User: The target is an HTH merR-type domain-containing protein from a Phycisphaerales bacterium: MSSYTTVEAAAKLGTRPSTLLNAIFDRRIPAPPQRFGRAYVWTDLDIEQAAQILGLALGGNWADDDDPEV

The starting minibinder is: SSEARRILRKIFRIFREIARNPDRAEEYRQFIGEYVDIFFFVTGIPPSEELAEELISIAEEMYRKVEEGRMSEDEAIERILRRVQ

Predicted complex (target, then binder):
């Protein structure tokens, strides 16, 4: 299992790092509970939760069911 | 870069929120630190604690001028970008 910076998490979600920080600041998503210093440490679960709550963009399409694109 | 400018605008908004919500100032200052960290990443400026403190100080000075009507927000952002490069 992996851990990610905010920049890396944003890349996996296909969005900007500021979009993730804005969402945390506005309390639209929970802050990742882990930190390294003051920096957030994102897990795969944290990223998945952010994608679900923000409602849309899990960056890459996983074309893994009968959906020809997402 | 446009992302760098978005970050600086958010920092200005946070200074405004501190003025409106002084009881939460410490929480908001922690968020400013997070935005400064990604500012250095997106601009390619090598981070240091000294430069982070300098950026925050410059941004606060420029924010006050904007709030006093002495400068536009766009001008303030451009001045910050010139001074940290």
């Amino acid at each position: 299992m992996s851990s990610y910076t905010t920049v890396e998490a944003a890349a996996k979600l296909g969005t900007r790092p500021s979009t993730l920080l804005n969402a945390i600041f506005d309390r639209r998503i929970p802050a990742p509970p882990q930190r390294f210093g003051r920096a957030y440490v994102w897990t795969d679960l944290d990223i998945e939760q952010a994608a679900q709550i923000l409602g849309l963009a899990l960056g890459g399409n996983w074309a893994d069911d009968d959906d020809p694109e997402v | 870069s446009s992302e760098a400018r978005r970050i600086l605008r958010k920092i200005f908004r946070i200074f405004r929120e501190i003025a409106r919500n002084p009881d939460r100032a410490e929480e908001y200052r922690q968020f400013i630190g997070e935005y400064v960290d990604i500012f250095f990443f997106v601009t390619g400026i090598p981070p240091s604690e000294e430069l982070a403190e300098e950026l925050i100080s410059i941004a606060e000075e420029m924010y006050r001028k904007v709030e006093e009507g002495r400068m536009s927000e766009d001008e303030a952002i451009e001045r910050i970008l010139r001074r940290v490069q």

Where do they meet?

Model: The binder's first two helices cover a helical patch including target Pro17, Ser18, Leu21, Asn22 and Phe25, bordered by arginine-bearing loops. All structures and changes in binding here are computed, not measured.

User: The first step is Y35N. Binder Tyr35, in helix 2, packs against target Leu21 and hydrogen-bonds to Asn22 and both residues' backbones. What happens?

Model: It ranks far worse, and no reliable pose emerges. Asparagine is probably too short to supply the ring's packing or reach the same partners.

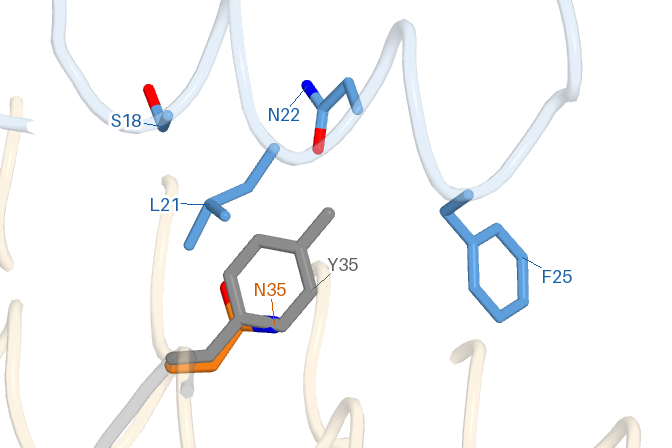
Y35N overlaid on the earlier pose near target Leu21 and Asn22, with the old side chain gray, the new one orange and target residues blue. The close-ups each come from a single predicted structure, whose polar contacts are dashed; the text goes by what most predictions agree on, which may be fewer bonds.

User: And E3D? Binder Glu3, in helix 1, packs and forms a salt bridge with target Arg16, and hydrogen-bonds to Ser18.

Model: A predicted loss. Asp3 keeps the salt bridge but gives up the packing and the Ser18 bonds, suggesting that reach matters as well as charge.

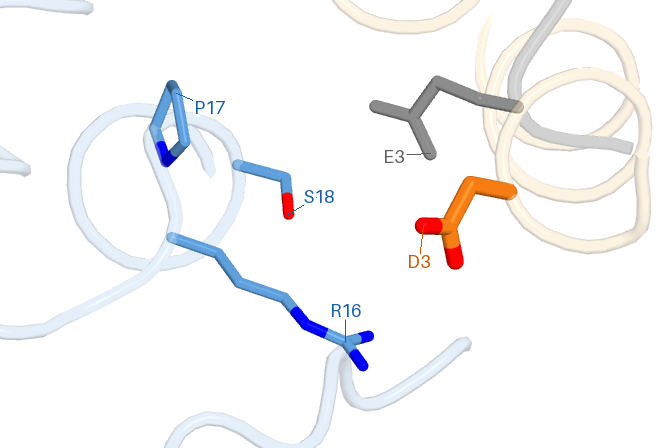
E3D near target Arg16, Pro17 and Ser18.

User: What about F12L, at a helix 1 position with no steady target contact?

Model: It ranks far better and becomes the current lead. Leu12 makes no steady contact either, though binder Ile38 now packs against target Val7. The helices may settle differently, but the contacts don't explain so large a gain.

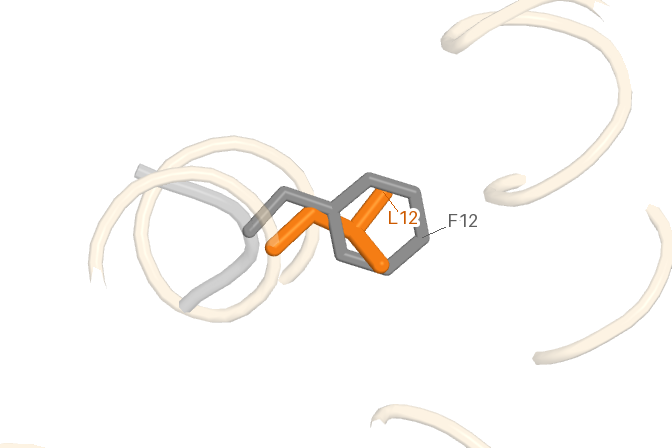
F12L, with the old binder overlaid on the new pose and no target residue close enough to show.

User: I14A shortens a helix 1 side chain resting on target Phe25. How does it fare?

Model: It underperforms badly in silico. Ala14 loses that contact, and binder Lys10 also comes off Phe25, so the ring is probably left poorly covered.

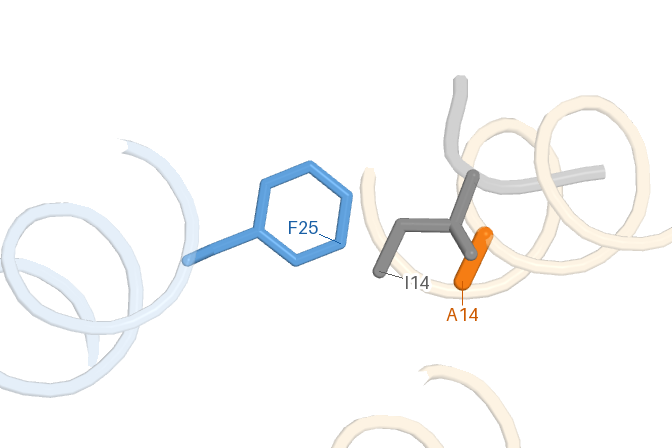
I14A beside target Phe25.

User: Then E34W? Binder Glu34, in helix 2, packs against target Leu21 and Tyr40 and pairs with Arg35.

Model: It is predicted to bind worse. Trp34 packs against all three and hydrogen-bonds to the target's Arg38 backbone, but that apparently cannot make up for the lost salt bridge.

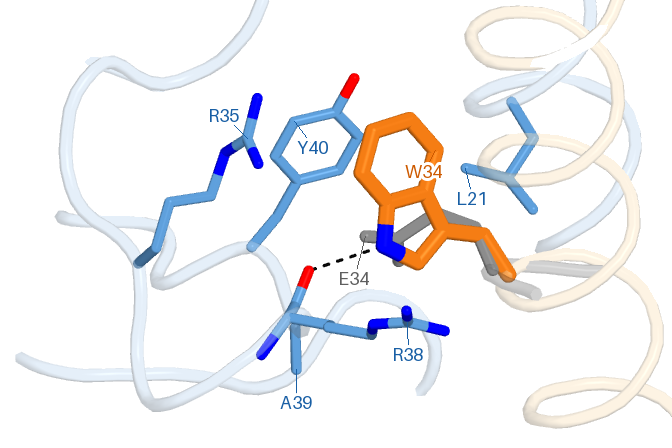
E34W among target Leu21, Arg35, Arg38 and Tyr40.

User: R6Y replaces a helix 1 arginine that lies against target Arg16, positive beside positive. What follows?

Model: A large predicted loss. Tyr6 packs against target Ser18 and hydrogen-bonds to Asn22, while binder Ile38 leaves target Val7. The ring may nudge the binder out of position, outweighing any relief from repulsion.

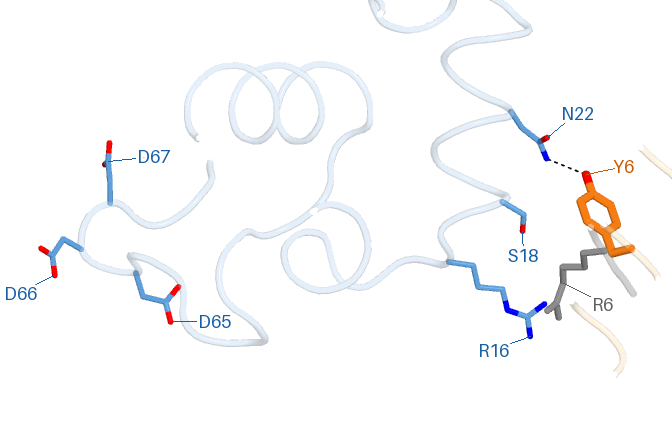
R6Y near target Arg16, Ser18 and Asn22.

User: How about K10R? Binder Lys10, in helix 1, packs against target Asn22 and Phe25.

Model: It ranks worse. Arg10 gains a hydrogen bond to target Asn22 and a salt bridge to Asp26, but leaves Phe25. Covering that ring may be worth more here than exposed polar contacts.

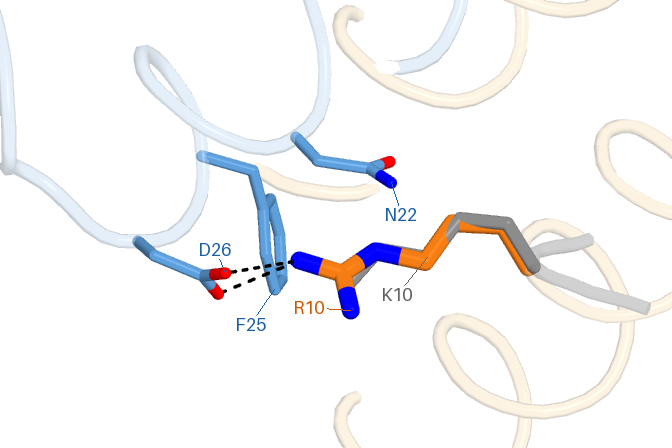
K10R with target Asn22, Phe25 and Asp26.

User: And R5F, where helix 1 has no lasting contact with the target?

Model: The ranking is about level, so the current lead stays. Phe5 finds no steady partner either.

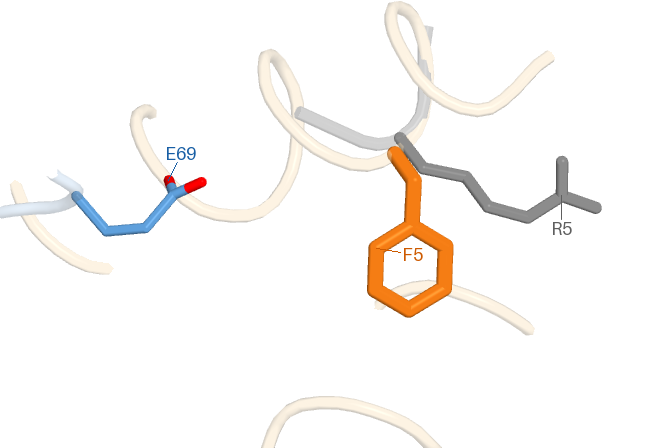
R5F near target Glu69.

User: E17M changes a helix 1 residue that just grazes target Phe25. Does it matter?

Model: The prediction hardly moves, and the mutation is not kept. Met17 does pack against Phe25, but this extra contact seems to add little.

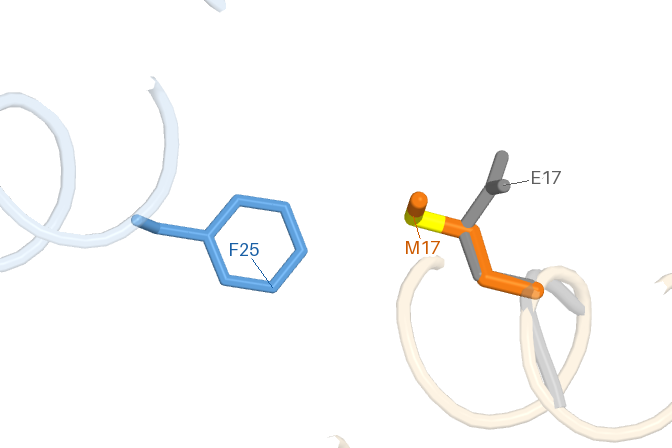
E17M beside target Phe25, with the old binder overlaid on the new pose.

User: Y35F removes the hydroxyl from the binder tyrosine that contacts target Leu21 and Asn22. What is the result?

Model: It underperforms in silico. Phe35 packs against both residues but loses the hydrogen bonds, although binder Lys10 gains one to Asn22. Since asparagine fares far worse here, both ring and hydroxyl appear to contribute.

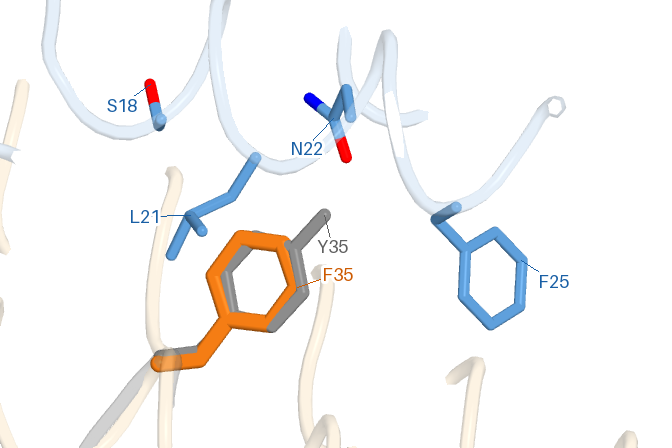
Y35F near target Leu21 and Asn22.

User: What does F31L do? Binder Phe31, in helix 2, rests on target Ile24 and Phe25.

Model: It brings a predicted gain and joins F12L in the current lead. Leu31 keeps both contacts and adds target Leu21 and Tyr40, so the smaller, branched side chain probably nestles better into this hydrophobic patch. Elsewhere, binder Glu17 packs against target Phe25, while binder Glu3 and Arg6 stop packing against target Arg16.

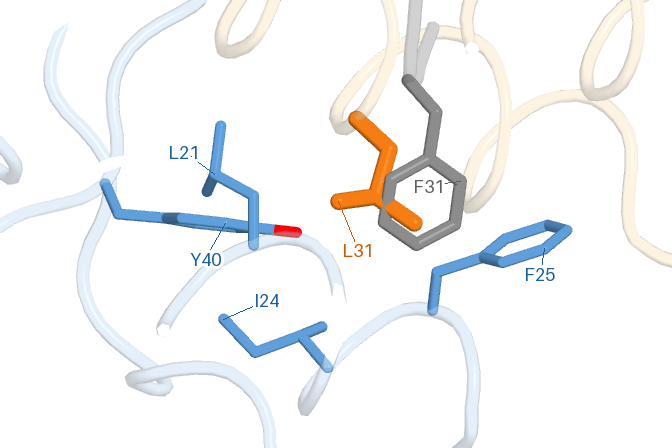
F31L among target Leu21, Ile24, Phe25 and Tyr40.

User: And M71V, in a binder loop with no steady target contact?

Model: It ranks about the same and is not carried forward. Val71 also stays out of the interface.

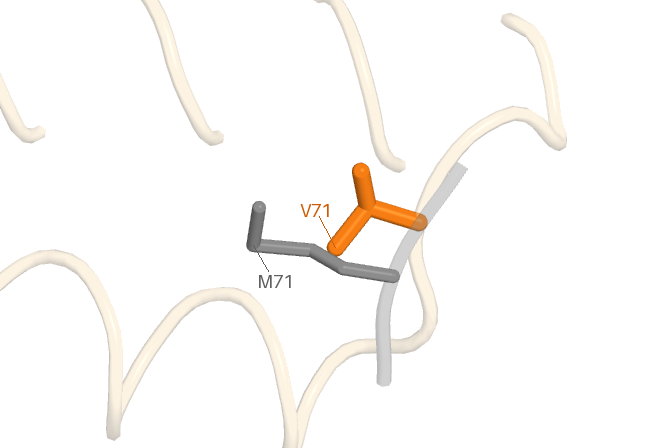
M71V, with no target residue close enough to show.

User: This step combines I14A, Q30A, I38V and E67A. Binder Ile14 touches target Phe25. In helix 2, Gln30 packs against target Arg35, Arg38 and Tyr40 and bonds to Arg38's backbone, while Ile38 covers target Pro17, Ser18 and Leu21. Binder Glu67, in helix 3, has no steady partner. How does the set rank?

Model: It outperforms the current lead in silico, so all four are kept. Binder Ala14 and Ala30 only brush the target, Val38 retains target Pro17 and Leu21, and binder Phe41 gains Pro17. Smaller side chains may allow a closer fit, but no single mutation can be credited. I14A alone was a large predicted loss in an earlier design, so either its effect depends on context or the others offset it.

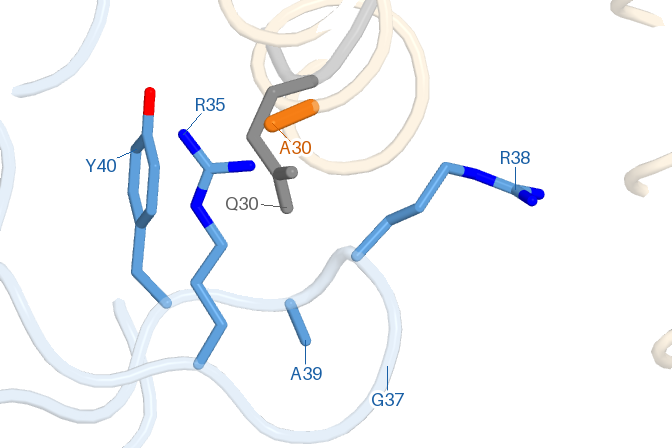
Q30A near target Arg35, Arg38 and Tyr40.

User: What about E3Q? Binder Glu3 now just hydrogen-bonds to target Ser18.

Model: It is predicted to bind worse. Gln3 holds no steady contact, and binder Val38 slips off target Pro17 and Leu21. Glutamine has the length but not the charge, which may strengthen the bond to serine.

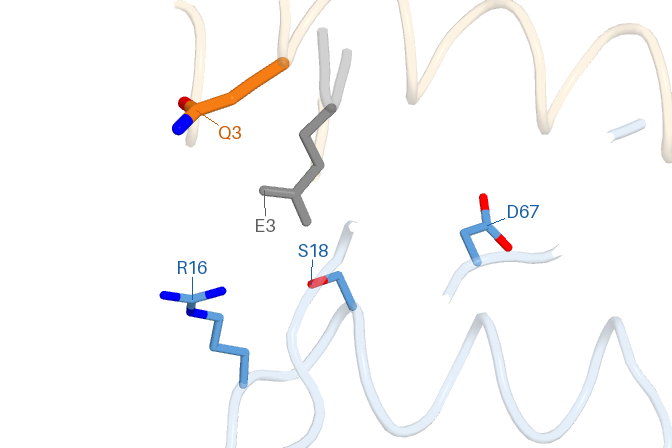
E3Q near target Arg16 and Ser18.

User: Now take S2V, I7V, E27R and A30E together. In helix 1, Ser2 has no steady contact and Ile7 grazes target Ser18. In helix 2, Glu27 forms a salt bridge with target Arg27, and Ala30 skims target Arg35, Arg38 and Tyr40. What happens?

Model: The set ranks far worse and yields no trustworthy pose. E27R swaps an attraction to target Arg27 for likely repulsion, a plausible cause, but the four effects cannot be separated.

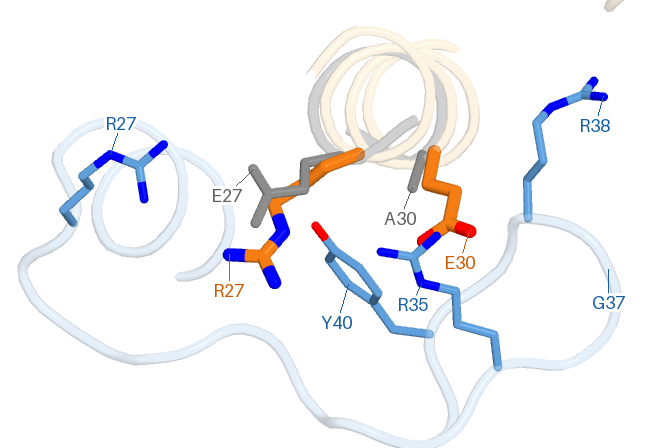
E27R and A30E overlaid on the earlier pose near target Arg27, Arg35, Arg38 and Tyr40.

User: And E3H, replacing the binder glutamate bonded to target Ser18?

Model: The predicted loss is large. His3 makes only glancing contact with Ser18, and binder Val38 loses target Leu21. Aspartate, glutamine and histidine all drop the Ser18 bond, suggesting that it takes both glutamate's length and its charge.

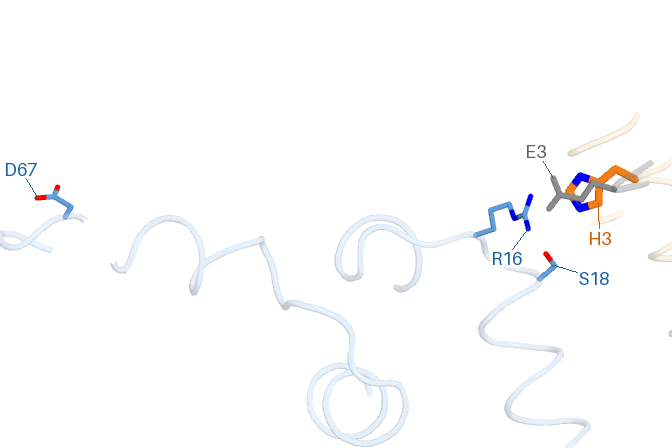
E3H near target Arg16 and Ser18.

User: Which design is best overall?

Model: The one carrying F12L, I14A, Q30A, F31L, I38V and E67A, which ranks far better than the start and has a confidently predicted interface: SSEARRILRKILRAFREIARNPDRAEEYRALIGEYVDVFFFVTGIPPSEELAEELISIAEEMYRKVAEGRMSEDEAIERILRRVQ

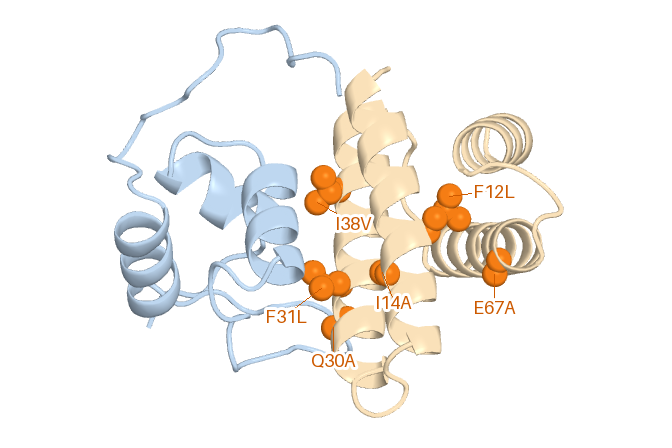
The final complex, with the target pale blue, the binder pale orange and side chains that differ from the start as orange spheres.

User: What does this target want from a binder?

Model: The predictions favor a snug hydrophobic core, mostly from helix 2. Binder Leu31 fits among target Leu21, Ile24, Phe25 and Tyr40, while Tyr35 supplies a ring against Leu21 and a hydroxyl for bonding around Asn22. Binder Val38 and Phe41 extend the cover over target Pro17 and Val7, and binder Arg13, Glu17 and Tyr28 surround target Phe25.

At the rim, they favor binder glutamates: Glu3 for target Ser18, Glu34 for target Thr6 and the Tyr40 backbone, and probably Glu27 for target Arg27. Away from direct contact, leucine is preferred to phenylalanine at binder position 12.

They disfavor shortening or neutralizing binder Glu3, stripping Tyr35 of its ring or hydroxyl, placing tyrosine at position 6 or tryptophan at 34, and trading hydrophobic packing for exposed polar contacts, as in K10R.